The starting design is a 72-residue minibinder set against a SAM-dependent methyltransferase from an Acidobacteriota bacterium.

Target: MADRTEFLATDLFDVDLSRATVITMFLLPDINTRLRPTLLALEPGTRIASNTWDMGDSENDPDAPGWIPDETIALDPCPSFCTSLFWIVPANVSGTWRLVDQEQEAELELAQECQVVSGRLLTNGRIEDVGERRLRGREISFSIGDTSYRGRVDGNTMTGTARADDGTSKWRAGRIN

Starting design: MKLYKFEYKVEDRTIAFLVASDDPDKPLTKETVEIFQRQLEAVFELYGDKIGSASIYLDENGEPVVDVKFKR

The predicted pose of the binder on its target:
Amino acid sequence: MADRTEFLATDLFDVDLSRATVITMFLLPDINTRLRPTLLALEPGTRIASNTWDMGDSENDPDAPGWIPDETIALDPCPSFCTSLFWIVPANVSGTWRLVDQEQEAELELAQECQVVSGRLLTNGRIEDVGERRLRGREISFSIGDTSYRGRVDGNTMTGTARADDGTSKWRAGRIN
Amino acid sequence: MKLYKFEYKVEDRTIAFLVASDDPDKPLTKETVEIFQRQLEAVFELYGDKIGSASIYLDENGEPVVDVKFKR
Repeated sequence: MADRTEFLATDLFDVDLSRATVITMFLLPDINTRLRPTLLALEPGTRIASNTWDMGDSENDPDAPGWIPDETIALDPCPSFCTSLFWIVPANVSGTWRLVDQEQEAELELAQECQVVSGRLLTNGRIEDVGERRLRGREISFSIGDTSYRGRVDGNTMTGTARADDGTSKWRAGRIN
Repeated sequence: MKLYKFEYKVEDRTIAFLVASDDPDKPLTKETVEIFQRQLEAVFELYGDKIGSASIYLDENGEPVVDVKFKR
């Protein structure tokens, strides 16, 4: 058991977290904010828990929320420090993607603030907004009209299934930009 | 005050614990370990279908011990 344990004391900016599957934190608010860029750069799907303190306000707008937790849990029974906040590191989905569904091609333009996604689909001059958007790790879902798309992001590719009233199909996307 | 990382590795999976402390000789106190214990329970309650369970505690010598049951 002791041979499987590694303890490392280091400065804040020398922490190597690249191998962690789950990171648990009991730190301070300013330390969390300073770690945030490092945490967001981890492998998509890495699970992060922080006791009590979140990741701070938006880097771009101090009046807006930053990286909001994916889950907040009240711990019970618990004598003190009884709030746990959870994040799943989101994949990078921003940019323009060529989406192919049943031999039909479209351009999917996505923007993102951490796990919060927005976007639109462009098909032959038509523009449709992306609805019901969700990004958790490498798992992305969204809707275009009445069709729901679910997929997995792997770098510059996405693959998944689309569901409409008349059945399901497979789709894929490749990043253009 | 400095940041300390404590890692526990089982096969190809790693759990990291990050704590701020002024004590370089014993950065993990009993209180902090108990906080991490409850936090781990919550993590694995929420995601345990895919990852399993884990707990942390101090042994009789004041050394952290992690007990882990990962799902396949």

The binder's first strand pairs with the target's loop from R4 to T10, and its second strand pairs with target T21 to F26. Its helix lies across the target's sheet, meeting F26, N51 and F86. Every structure and binding effect here is predicted by computation, not measured. Each mutant is built on the running best and compared with it. Swaps are in the binder and come in groups, so their individual roles can only be inferred.

## Mutant 1

Problem: Which direction does predicted binding move with Y4R/V10A/A16Y/Q39R?

Solution: Sharply downward. No reliable complex emerges, so the new contacts are unknown. Binder A16 normally pairs with target V22 and T24, while binder Q39 hydrogen-bonds to the target's sheet. Larger side chains may crowd these sites.

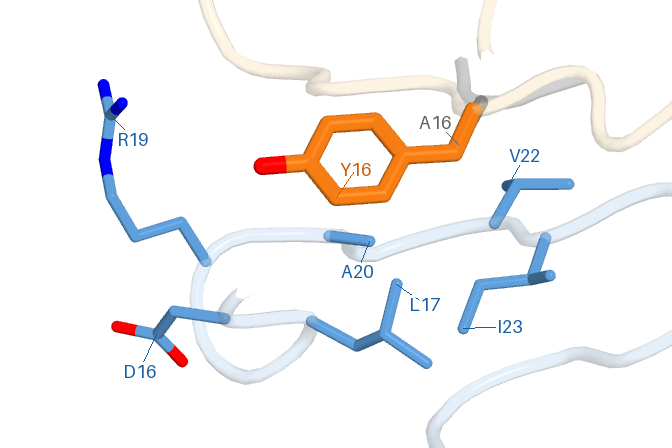
A16Y near target A20, V22 and I23, with the old side chain gray, the new one orange and target residues blue. Each close-up shows one of several predicted models, with close polar atoms joined by dashes; the text counts only contacts that most of the models share.

## Mutant 2

Problem: Is V19Y/F36S/Q39Y/Y47V predicted to give the target a stronger partner?

Solution: No, a weaker one. Binder F36 covers target T24, M25 and F26, whereas serine only grazes F26. Binder Y39 loses glutamine's hydrogen bonds to target N51, and binder V47 no longer reaches target I88. These losses probably outweigh binder Y19's new contact with target F26.

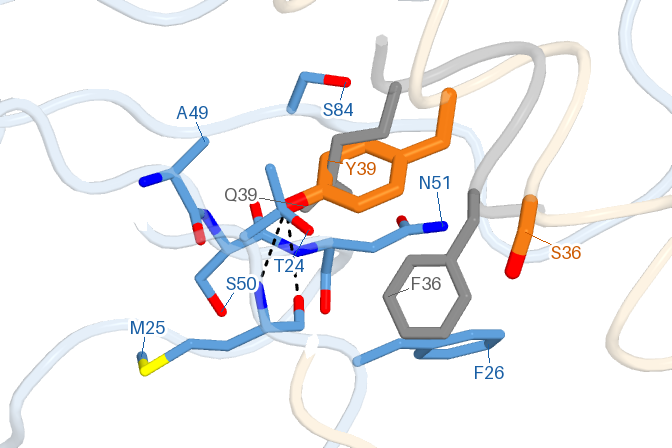
Q39Y and F36S beside target T24, M25, F26 and N51.

## Mutant 3

Problem: What happens to modelled binding with I15F/L18K/V19L/V66F?

Solution: It gets much weaker, and the binder finds no dependable placement. Leucine at binder position 18 nestles among target L17, I23, M25 and L27. Burying lysine's charge there is a plausible cause.

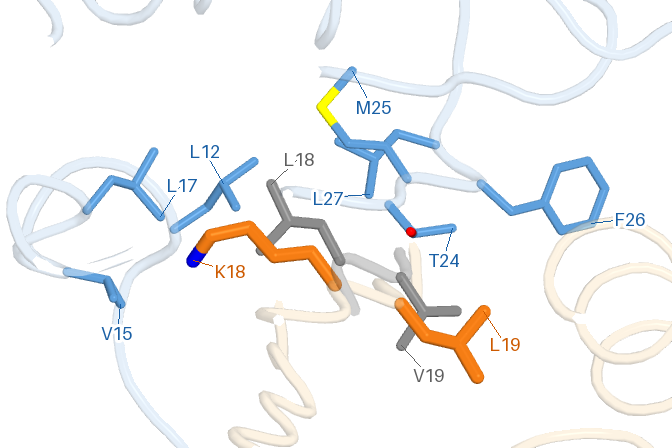
L18K and V19L near target L17, M25, F26 and L27.

## Mutant 4

Problem: Is L3F/E7R/V10E/I51V expected to enhance affinity, reduce it or leave it alone?

Solution: A large reduction is expected. Binder F3 keeps target L12 and reaches I31, but gives up leucine's contacts with V15 and L27, perhaps because a rigid ring fits poorly. The mutant falls even though binder R7 turns a like-charge encounter with target E6 into a salt bridge.

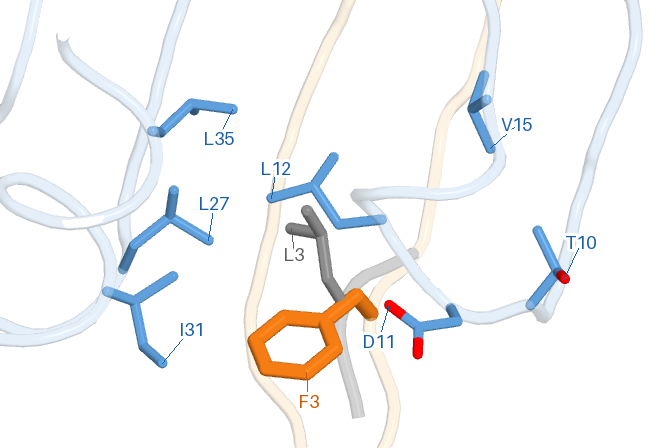
L3F among target L12, V15, L27 and I31.

## Mutant 5

Problem: By computed estimate, does T14Y/I15W/L18W/V65M strengthen, weaken or preserve binding?

Solution: It weakens it greatly. Binder positions 14 and 18 lose their backbone pairing with the target, and binder W18 abandons leucine's hydrophobic pocket. Binder W15 only brushes target V22. The large rings probably pry the paired strands apart.

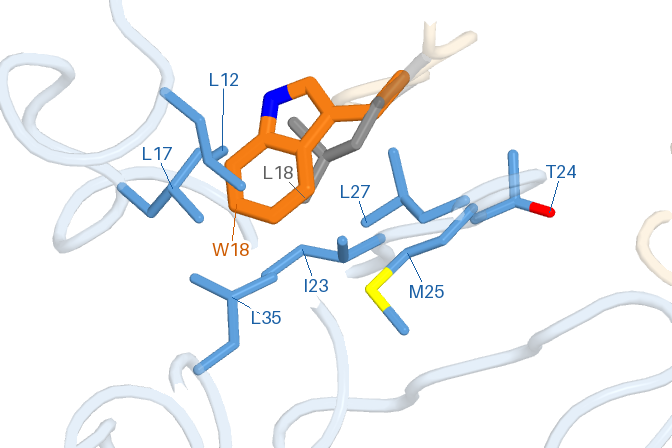
L18W with target L17, I23, M25 and L27.

## Mutant 6

Problem: Where does K2E/L3M/A20I/L46E take predicted binding?

Solution: Nowhere; it stays about flat, and the starting design remains the running best. Flexible binder M3 retains leucine's contacts with target L12, V15 and L27, while binder I20 rests against target L27 and I31. Binder E46 loses target E71 and F86, so gains and losses may cancel.

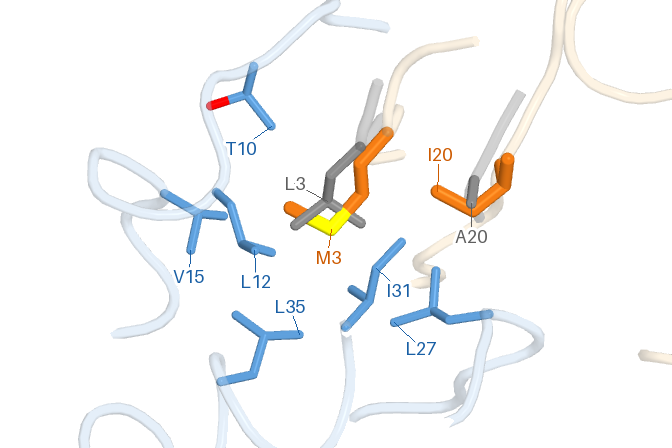
L3M and A20I near target L12, V15, L27 and I31.

## Mutant 7

Problem: Does the target get a stronger predicted partner in K5R/K9E/A16V/E31L?

Solution: Yes, a stronger one, and all four swaps carry forward. Binder V16 keeps its strand pairing and adds contact with target A20. Binder L31 meets target F81, where glutamate had no steady partner. Binder E9 trades backbone pairing with target R4 for a salt bridge to target R19, while binder R5 drops a hydrogen bond to target D16. Added nonpolar contact and charge pairing may both help.

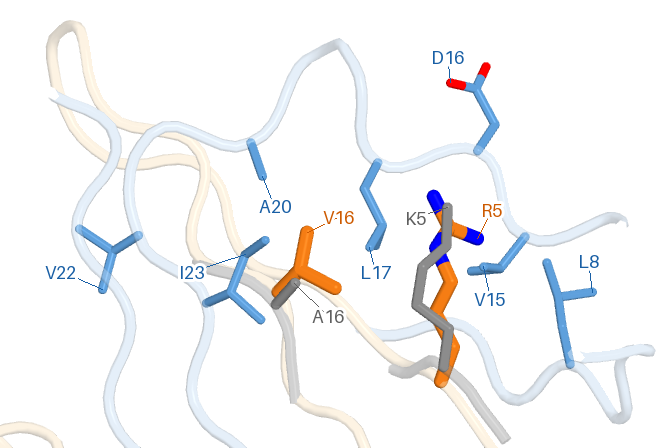
K5R and A16V near target L8, D16, A20 and V22.

## Mutant 8

Problem: How does modelled binding respond to L18I/F36N/Q39L/D49L?

Solution: It gets much weaker. Binder I18 retains the pocket contacts but loses backbone pairing with target F26. Binder N36 exchanges broad aromatic contact for hydrogen bonding to target T24. Leucine side chains cannot replace binder Q39's hydrogen bonds to target M25 and N51, or binder D49's salt bridge to target R47.

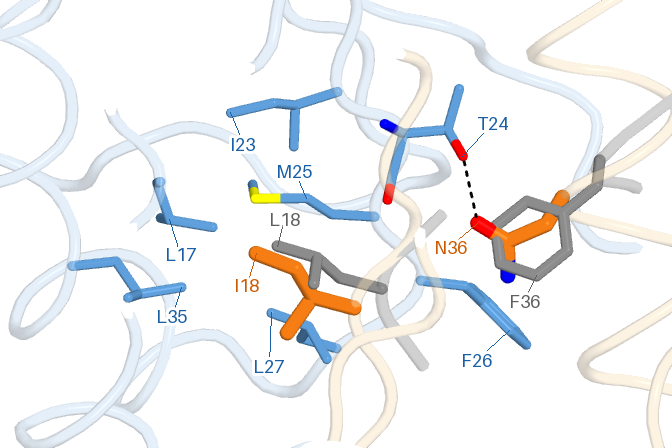
L18I and F36N beside target I23, T24, M25 and F26.

## Mutant 9

Problem: How would you categorise the predicted effect of Y4F/Y8F/T14V/F36N on affinity?

Solution: Affinity-reducing. Binder V14 preserves threonine's contacts, binder F8 stays marginal, and binder F4 shifts from target A9 to F7. Binder N36 again leaves target M25 and F26, making the missing ring the likeliest cause.

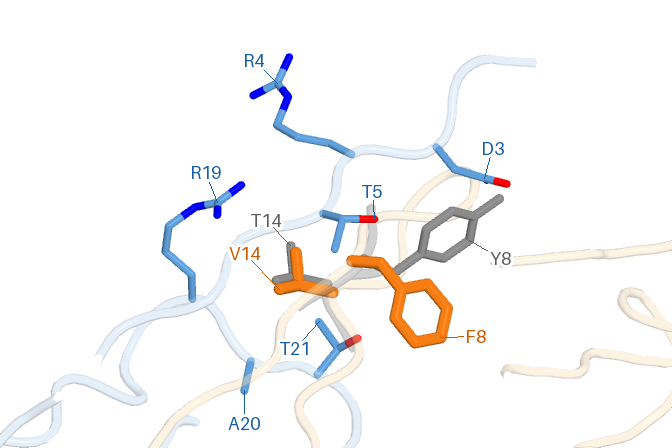
T14V and Y8F near target R4, T5, R19 and A20.

## Mutant 10

Problem: What is your best estimate of the computed binding after F17L/R38E/A42L/V43A?

Solution: It is roughly preserved, and the swaps are not kept. Binder L42 adds target I73, while the smaller binder A43 loses target R47; both still meet target F86. Binder E38 touches target L75 as arginine does, suggesting that positive charge is dispensable there.

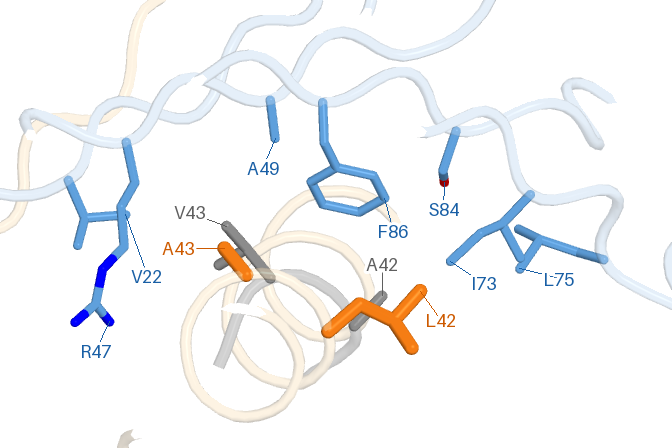
V43A and A42L near target R47, I73 and F86.

## Mutant 11

Problem: Which way does predicted binding go with A20F/Q39G/L40Y/Y47Q?

Solution: Steeply downward, with no trustworthy complex to inspect. Glycine removes binder Q39's side-chain hydrogen bonds and may loosen the helix. Binder Y47's ring, which covers target R47, F86 and I88, is gone too, and the new rings may crowd the interface.

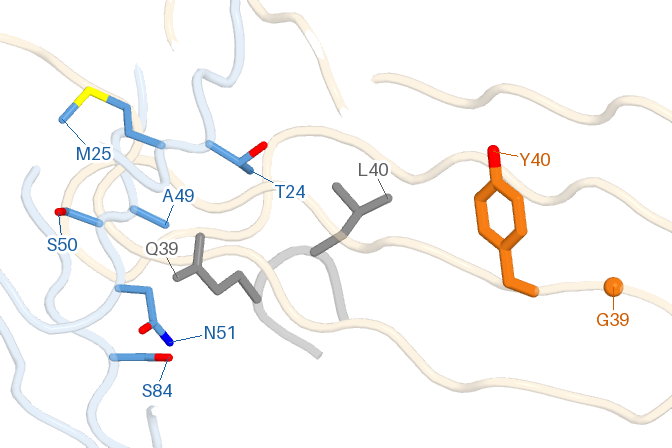
Q39G and L40Y near target T24, M25 and N51, with the mutant laid onto the earlier design's pose.

## Mutant 12

Problem: Is L3E/L28W/Y47F/V66D modelled as a stronger partner than the running best?

Solution: No, a far weaker one. Binder E3 brings a charge against nonpolar target L12 and I31 and loses backbone pairing with target T10. Binder W28 loses leucine's contact with target F7. Binder F47 keeps tyrosine's contacts, so the trouble probably lies elsewhere.

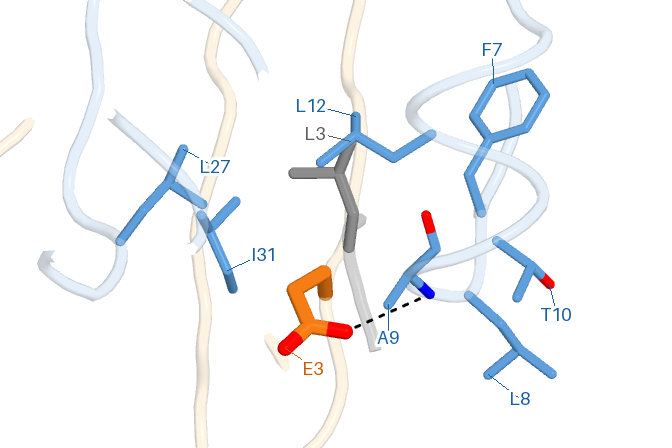
L3E among target T10, L12, L27 and I31.

## Mutant 13

Problem: What becomes of predicted binding with E9M/F36A/Y47A/D67R?

Solution: It weakens greatly. Binder A36 makes no steady contact, and binder A47 loses target F86 and I88. Alanine seems too short to cover these surfaces. Binder M9 regains backbone pairing with target R4 but forfeits the salt bridge to target R19.

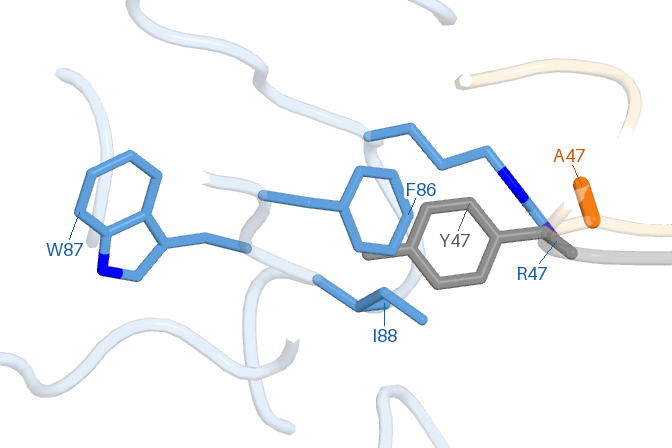
Y47A beside target R47, F86 and I88.

## Mutant 14

Problem: Is R13F/V19N/T32K/E63L predicted to be affinity-enhancing, affinity-reducing or affinity-neutral?

Solution: Affinity-enhancing, and all four swaps join the running best. Binder F13 lies against target R47, replacing an arginine that puts like charges together. Binder L63 settles onto target F7, which glutamate only skims. Binder N19 and K32 largely keep the old contacts, so relieved repulsion and added hydrophobic contact are the likelier explanations.

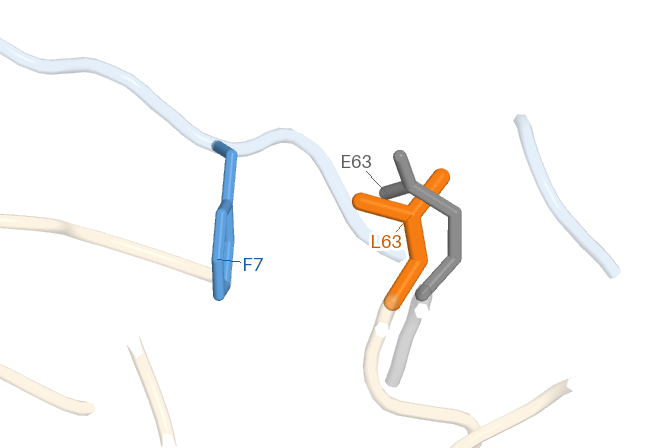
E63L beside target F7.

## Mutant 15

Problem: Would you estimate that L18E/K32L/R38I/V66L strengthens, weakens or preserves modelled binding?

Solution: It weakens it severely, and the binder shifts position. Binder E18 leaves the hydrophobic pocket and loses backbone pairing with target T24, plausibly because its charge resists burial. Binder L32 still meets target F26, while binder I38 loses target P77.

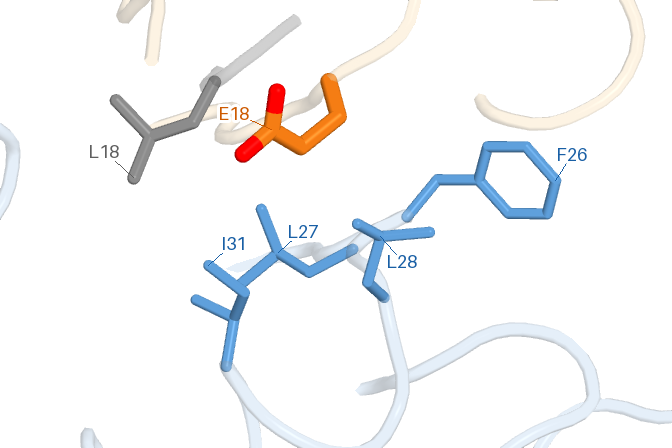
L18E near target F26, L27 and I31, with the old binder laid onto the new pose.

## Mutant 16

Problem: In which direction does R5Y/E7Q/L18E/L31I move predicted binding?

Solution: Far downward. Binder E18 keeps its backbone pairing this time, yet loses target L17 and I23, suggesting that pairing cannot substitute for filling the pocket. Binder Y5 gains side-chain contact with target L8, T10 and V15, and binder Q7 pairs with target E6, without rescuing the mutant.

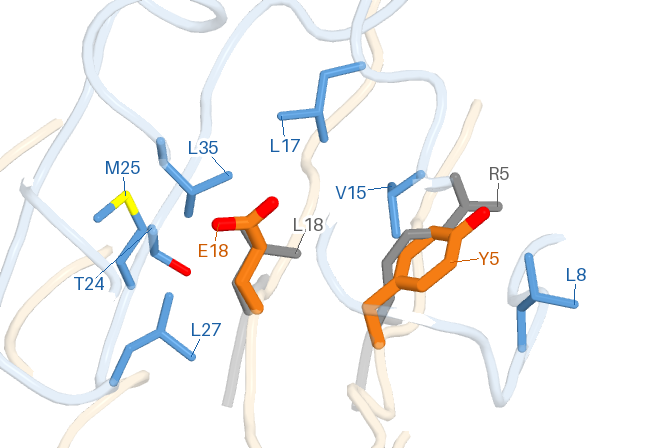
L18E and R5Y near target L8, V15, L17 and M25.

## The overall best

Mutant 14 is the overall best, carrying K5R/K9E/R13F/A16V/V19N/E31L/T32K/E63L. Its interface is modelled with confidence, and its predicted binding is far better than the starting design's.

Final design: MKLYRFEYEVEDFTIVFLNASDDPDKPLTKLKVEIFQRQLEAVFELYGDKIGSASIYLDENGLPVVDVKFKR

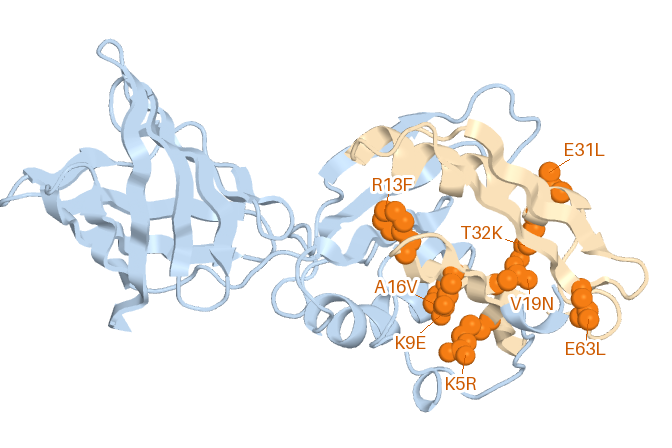
The final complex, target pale blue and binder pale orange, with side chains that differ from the start as orange spheres.

## What this target wants

The predictions favor a binder strand paired with target T21 to F26, with leucine at binder position 18 filling the pocket of target L17, I23, M25 and L27. Every mutant replacing that leucine fares much worse, though none changes it alone. Binder position 16 suits a compact side chain such as valine, and position 3 a flexible nonpolar one, leucine or methionine.

On the binder's helix, they favor F36 over target T24 to F26, Q39 hydrogen-bonding to target M25 and N51, and an aromatic ring at position 47 reaching target I88. Binder positions 38, 42, 43 and 46 appear more forgiving. At the edges, the improved designs put nonpolar side chains near target F7 and F81, and an uncharged ring beside target R47.

The predictions argue against charges at binder positions 3 and 18, bulky rings along the central paired strand, and small or polar replacements for binder F36 and Y47.